Student: The target is a gas vesicle protein from Streptomycetaceae.

Target sequence: MIPTLITLPRTAADEIGPRRPGAIYQNADGRFEVLALITDSREAAQLLRRDSARWAVIVRDTLRPDGQPFAVGSVWTTSDYLLREGRPAYTQAA

Starting nanobody sequence: QVQLVESGGGLVQPGGSLRLSCAASGFDFDQYYLNWVRQPPGKGLEWVSGIVPIADFRTYADSVEGRFTIIRDNDKKMVYLQMTSLKTEDTAVYYCARYDPDVSSYQRDHEGQGTQVTVSS

Backbone model:
């Protein structure tokens, strides 16, 4: 199976919004670079420690040089602001 | 007791290669984010590379992308950092760091004592 953005359910794609690997976005919490999309529901649920999670975005705070990657499950809203587009296409399985 | 022990540092010339090792014990190794961070001389810590516990996804700082590879061996409870094409700006103490997946605080909860990498002519 090839995991790509095109294969995401429409609900997940809408909730993730424009977050793709390489994107930078900002909100009230900080400024974040997107490192990966996690599209396996079981992996997302474990990363976010929420049984209902279906996806996760791996990000890091770009304003902290020592900041380590972490998972978020926040829905993209008008309170989020895209500063740099990510790379197109898909997330590959390891 | 949670322990992380780094090794494999040394003196290398620019363009050289080096492989750092991190031996982990005292925790469920495959349940935690594992990261390499480094401290250049006279500077603060900076994140280098990480591997997420479940997706086996590897991440890299822009400054090392394409030159460094993070490797996880769950059977041996080891994390490695394979470094190639080393530059003088890679000179630093390198730390292996663990952190809890419930991590809204962005804080490392354990790290080793570090291993010195010196890249010099």
């Amino acid at each position: 199976m090839i995991p790509t953005l095109i294969t995401l359910p429409r609900t997940a794609a809408d909730e993730i919004g424009p977050r793709r690997p390489g994107a930078i976005y900002q909100n009230a919490d900080g400024r974040f670079e997107v490192l990966a999309l996690i599209t396996d529901s079981r992996e997302a649920a474990q990363l976010l420690r929420r049984d209902s999670a279906r996806w996760a975005v791996i990000v890091r705070d770009t304003l902290r040089p020592d900041g380590q990657p972490f998972a978020v499950g926040s829905v993209w809203t008008t309170s989020d602001y895209l500063l740099r587009e990510g790379r197109p296409a898909y997330t590959q399985a390891a | 007791q949670v322990q992380l022990v780094e090794s494999g540092g040394g003196l290398v010339q620019p363009g050289g290669s080096l492989r750092l090792s991190c031996a982990a014990s005292g925790f469920d190794f495959d349940q935690y984010y594992l990261n390499w961070v480094r401290q250049p001389p006279g500077k603060g810590l900076e994140w280098v590379s990480g591997i997420v516990p479940i997706a086996d996804f590897r991440t890299y700082a822009d400054s090392v992308e394409g030159r460094f590879t993070i490797i996880r061996d769950n059977d041996k409870k080891m994390v490695y950092l394979q470094m190639t094409s080393l530059k003088t700006e890679d000179t630093a103490v390198y730390y292996c760091a663990r952190y809890d997946p419930d991590v809204s605080s962005y804080q490392r909860d354990h790290e080793g004592q570090g291993t010195q990498v010196t890249v010099s002519s």

Tutor: Every structure and every effect on binding described here is computed rather than measured.

Student: The first trial is Y106I, numbering sequentially along each chain. What happens without the binder's Tyr106, which rests against target Phe70?

Tutor: Predicted affinity is about the same, so the starting design remains the current lead. Ile106 makes no lasting target contact, which suggests that the ring's contact with Phe70 contributes little in this design.

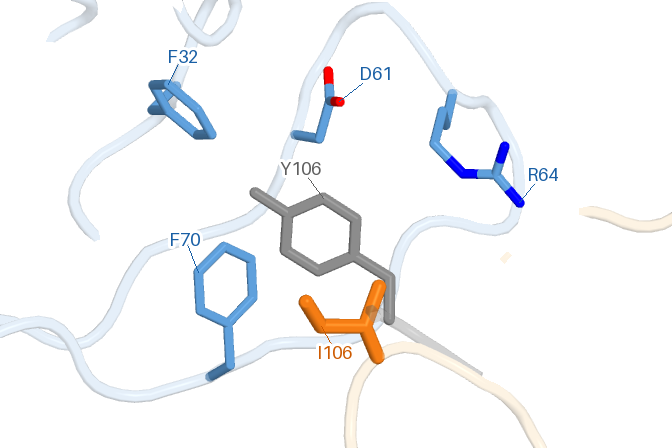
Y106I, with the old side chain in gray, the new one in orange, and target Phe32, Asp61, Arg64 and Phe70 in blue. These views use one predicted model apiece and draw its polar contacts as dashes; the description keeps to bonds found in a majority of the models.

Student: What about A55Y with R108L? Binder Ala55 grazes target Glu43, while Arg108 forms a salt bridge with target Asp66 and leans on Gln68.

Tutor: The pair is expected to reduce affinity sharply, and no reliable pose emerges. Leucine cannot form the salt bridge and tyrosine may be too bulky, but their effects cannot be separated.

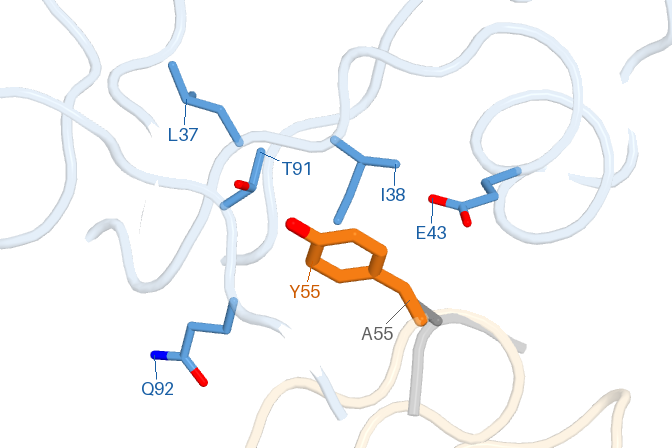
A55Y beside target Leu37, Ile38 and Glu43.

Student: And Y33L with Y99L? Binder Tyr33 touches target Phe70, and Tyr99 lies against target Gln68 while hydrogen bonding to the Pro69 backbone.

Tutor: Together they are expected to reduce affinity, and the binder's placement becomes uncertain. Losing the rings or Tyr99's hydrogen bond could be responsible.

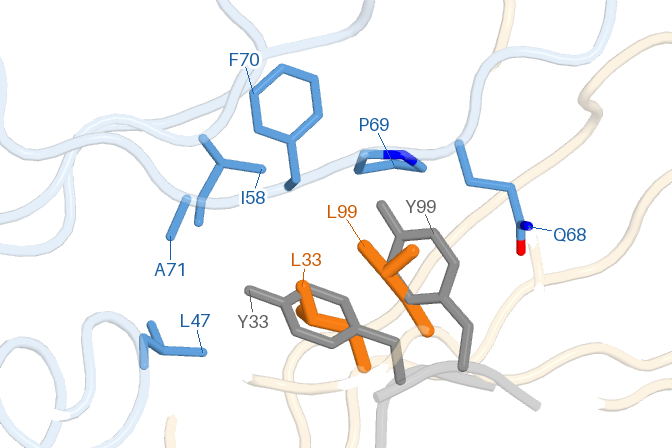
Y33L and Y99L near target Gln68, Pro69 and Phe70.

Student: Binder Ile54 sits against Gln46 in a target helix. How does I54N fare?

Tutor: It is expected to reduce affinity greatly. There is no dependable pose to inspect, but asparagine is similar in size and polar, so nonpolar packing probably matters here.

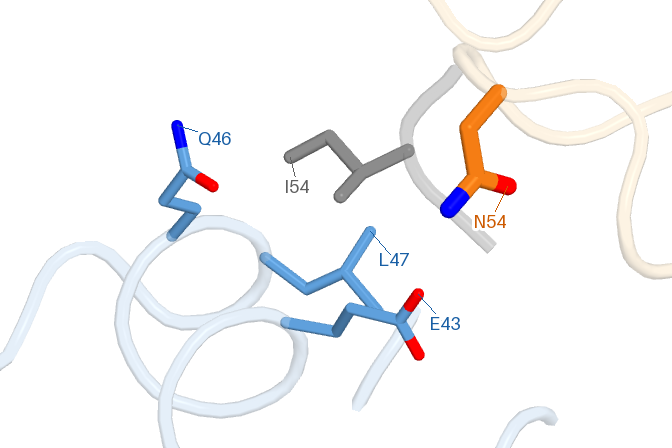
I54N laid onto the earlier design's pose, near target Glu43, Gln46 and Leu47.

Student: Then comes I54S with Y99S, changing the binder residues that meet target Gln46, Gln68 and Pro69.

Tutor: This combination is expected to reduce affinity, again without a trustworthy pose. Serines probably fill too little space, though the contacts do not explain why the loss is milder than with I54N alone.

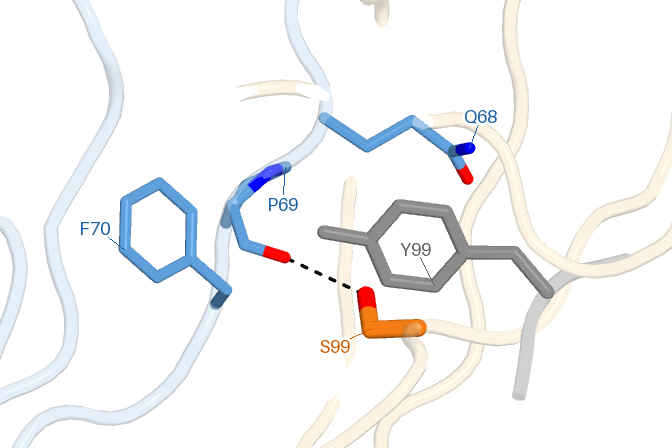
Y99S with target Gln68, Pro69 and Phe70.

Student: What of N35H with Y106N? Binder Asn35 touches and hydrogen bonds to target Gln68, and Tyr106 meets target Phe70.

Tutor: A large reduction in affinity is expected, and the binding arrangement is unresolved. Since position 106 tolerates isoleucine, suspicion falls on His35, although this trial does not isolate it.

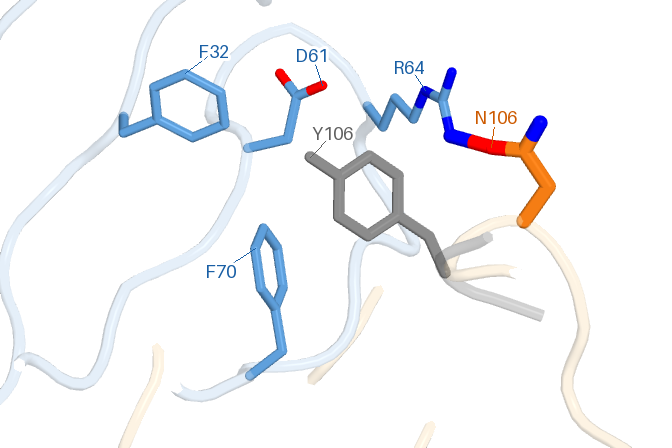
Y106N among target Phe32, Asp61, Arg64 and Phe70.

Student: Binder Pro53 contacts target Leu47. What does P53S do?

Tutor: The mutation is expected to reduce affinity strongly, leaving no convincing pose. Proline may both stiffen the binder loop and offer Leu47 a nonpolar surface, and serine does neither well.

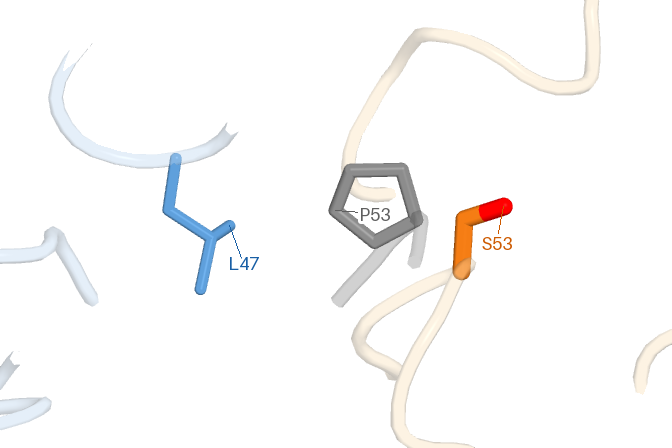
P53S laid onto the earlier design's pose, beside target Leu47.

Student: Still on the starting design, what about Y33M with S105R? Binder Tyr33 touches target Phe70, while Ser105 has no consistent partner.

Tutor: These are expected to enhance affinity, and both enter the current lead. Met33 lies against target Pro69, Arg105 meets target Phe70, and binder Asp30 gains a backbone hydrogen bond with target Gln46. The two flexible side chains may cover this patch better, but neither can be credited alone.

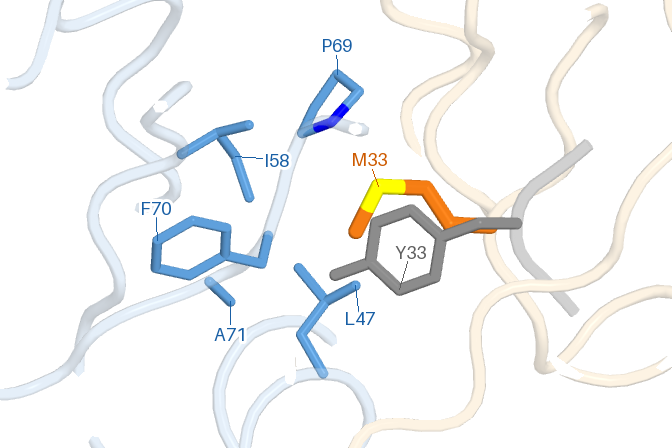
Y33M near target Ile58, Pro69 and Phe70.

Student: In that lead, binder Pro101 rests on target Arg49. How does P101W compare?

Tutor: It is expected to reduce affinity. Trp101 still touches Arg49, and binder Met33 and Arg105 gain contacts with target Ile58 and Asp29, respectively. However, binder Asp102 loses its salt bridge to Arg49, which may outweigh the added packing.

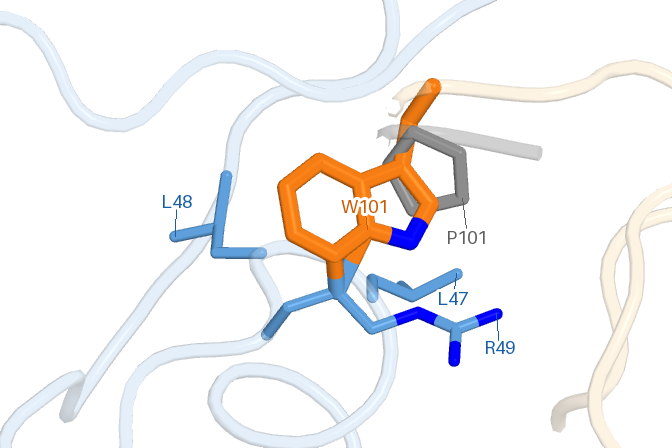
P101W beside target Leu47, Leu48 and Arg49.

Student: Binder Gln107 makes no persistent contact with the target. What follows from Q107S?

Tutor: This mutation is expected to enhance affinity, so it joins the current lead. Ser107 forms a backbone hydrogen bond with target Gln68, perhaps because a smaller side chain lets the binder loop settle closer.

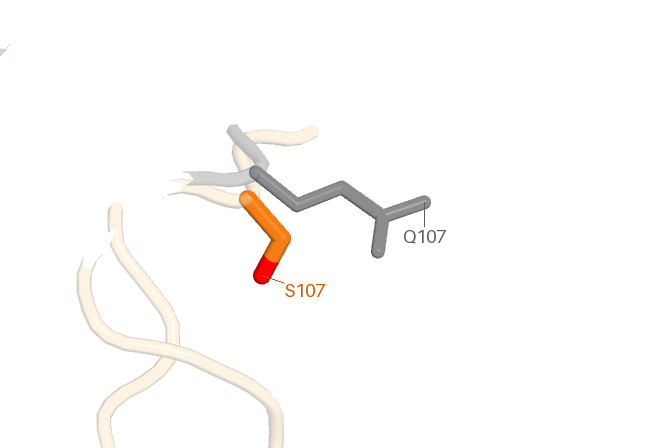
Q107S, with no target residue close enough to be drawn.

Student: And R98W, where binder Arg98 only brushes target Gln68?

Tutor: Expected affinity falls steeply. Trp98 also just brushes Gln68, but binder Tyr99 stops packing there. Binder Tyr32 gains a hydrogen bond to target Arg49, and Met33 reaches target Ile58. These shifts hardly explain so large a loss, so Arg98 may help support the binder's own loop.

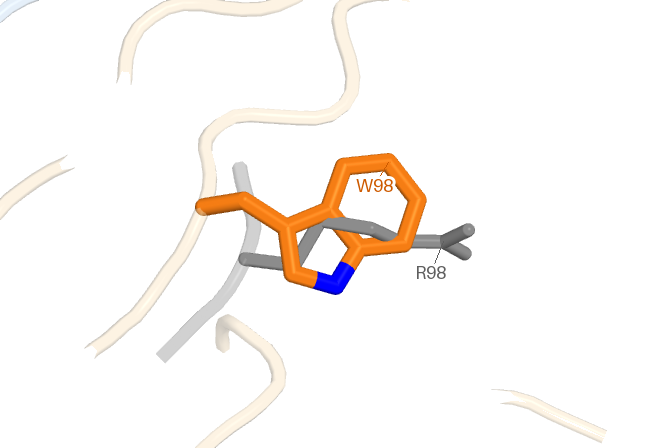
R98W, with no target residue within drawing range.

Student: What happens with N35E, at the binder asparagine that hydrogen bonds to target Gln68?

Tutor: It is expected to reduce affinity severely, and the binder cannot be placed with confidence. Glutamate is longer, charged and unable to donate the same hydrogen bond. Together with the trial containing N35H, this suggests a preference for a small neutral amide.

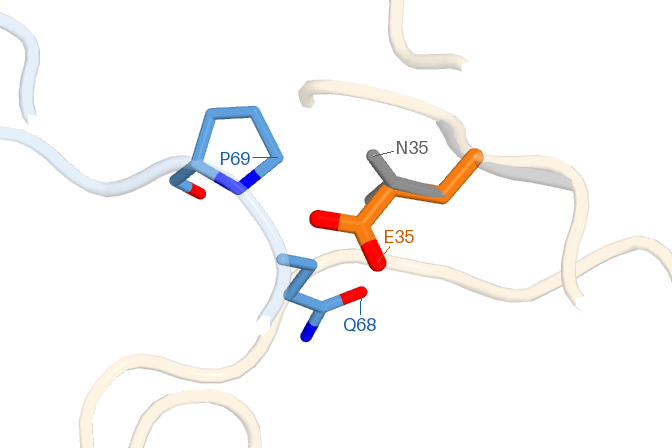
N35E laid onto the earlier design's pose, near target Gln68 and Pro69.

Student: How about P101S, another replacement for the binder proline against target Arg49?

Tutor: Serine is expected to reduce affinity by a wide margin. It only skims target Leu47 and Arg49, and hydrogen bonds vanish between binder Ser107 and target Gln68, and between binder Arg108 and the target Asp66 backbone. Both replacements at 101 disturb other contacts, so proline probably holds this loop in shape.

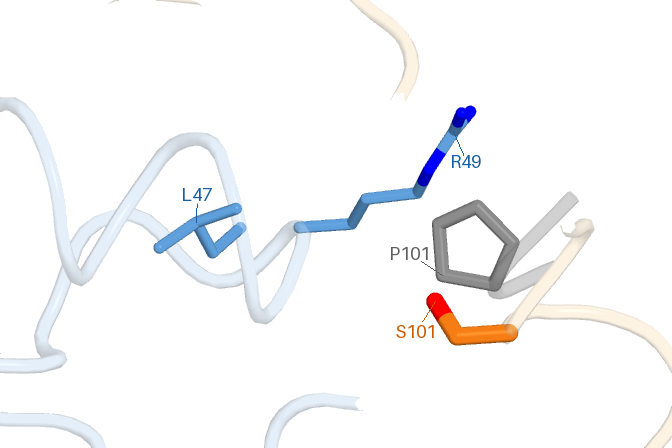
P101S with target Leu47 and Arg49.

Student: In the current lead, binder Tyr106 hydrogen bonds to target Asp61 and lies against Asp61 and Arg64. What does Y106F do?

Tutor: Removing the hydroxyl is expected to reduce affinity. Phe106 loses the hydrogen bond and scarcely reaches Arg64. The hydroxyl seems to anchor the ring here, whereas Y106I is tolerated in the starting design, which lacks that bond.

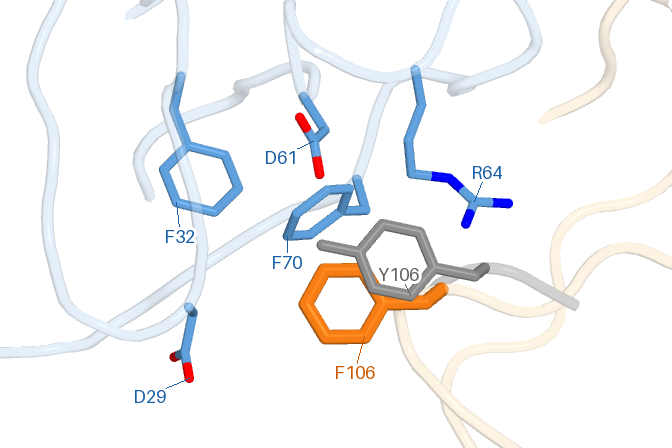
Y106F near target Asp61, Arg64 and Phe70.

Student: And M33D with Y106V? Binder Met33 now touches target Pro69 and Phe70, while Tyr106 meets target Asp61 and Arg64.

Tutor: Much weaker affinity is predicted, with no well-defined pose. Aspartate would put a charge against a nonpolar patch, and valine cannot hydrogen bond to Asp61. Either or both could account for it.

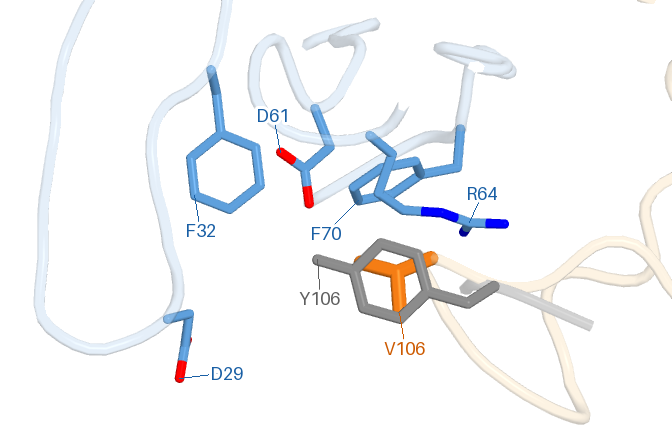
Y106V near target Asp61, Arg64 and Phe70.

Student: Binder Phe57 covers target Leu35, Ala36 and Gln92. How does F57T turn out?

Tutor: It is expected to enhance affinity and is carried into the current lead. Thr57 meets target Ile38, and binder Val52, Pro53 and Ile54 gain contacts with target Glu43, Gln46 and Arg42, respectively, although binder Gln31 loses a hydrogen bond to Gln46. Removing the ring plausibly lets this loop fit more closely along the target helix.

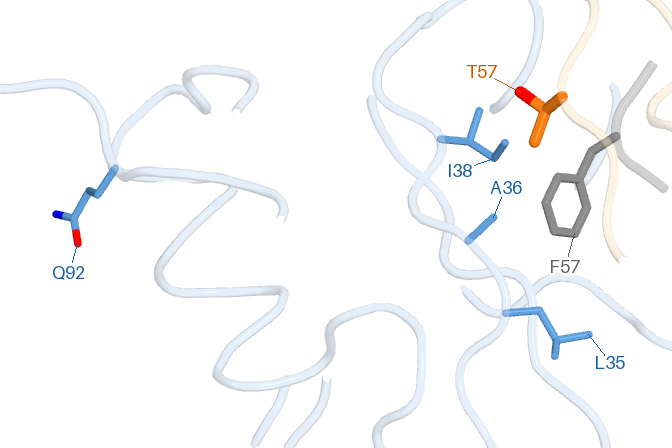
F57T among target Leu35, Ala36, Ile38 and Gln92.

Student: What about D102M? Binder Asp102 forms a salt bridge with target Arg49.

Tutor: Affinity is expected to stay essentially unchanged, and the current lead keeps aspartate. Met102 lies against Arg49, while binder Asn35 loses its packing against target Gln68. Contact along the arginine side chain may make up for the missing charge pair.

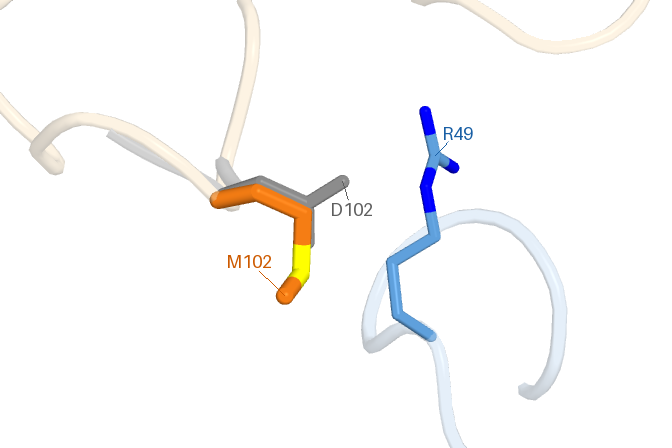
D102M beside target Arg49.

Student: Which design is best overall?

Tutor: The one carrying Y33M, F57T, S105R and Q107S. Together these are expected to enhance affinity greatly over the start, though the modelled interface is only moderately confident.

Final sequence: QVQLVESGGGLVQPGGSLRLSCAASGFDFDQYMLNWVRQPPGKGLEWVSGIVPIADTRTYADSVEGRFTIIRDNDKKMVYLQMTSLKTEDTAVYYCARYDPDVSRYSRDHEGQGTQVTVSS

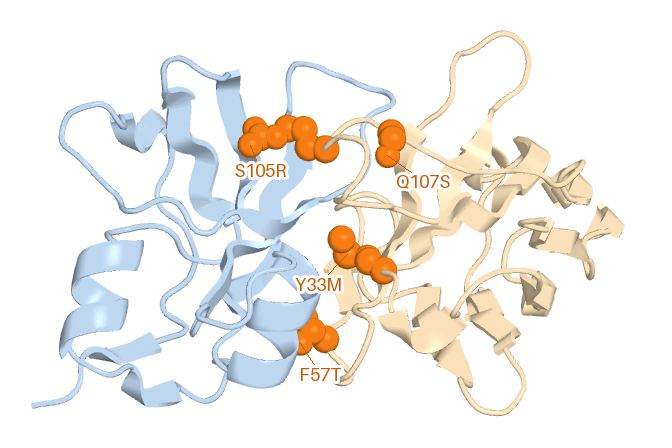
The whole final complex, with the target in pale blue, the binder in pale orange and the side chains that differ from the start as orange spheres.

Student: So what does this target want from a binder?

Tutor: The predictions favor a polar network along the target stretch from Asp61 to Phe70. Target Gln68 is central, meeting binder Asn35, Trp47, Tyr99, Ser107 and Arg108. The preferred binder has a neutral amide at 35, a small residue at 107, and a tyrosine at 106 when its hydroxyl can reach target Asp61. It also keeps Tyr99, holds Arg108 opposite target Asp66, and has Met33 and Arg105 near target Pro69 and Phe70, though the evidence for these four comes from paired mutations.

Along the target helix and neighboring Arg49, they favor binder prolines at 53 and 101 and a nonpolar isoleucine at 54, with a compact threonine at 57 against target Ile38. Binder position 102 accepts either aspartate or methionine.

They argue against replacing those prolines, making 54 polar, putting a negative charge at 35 or possibly 33, and exchanging binder Arg98 for tryptophan, even though that arginine hardly meets the target.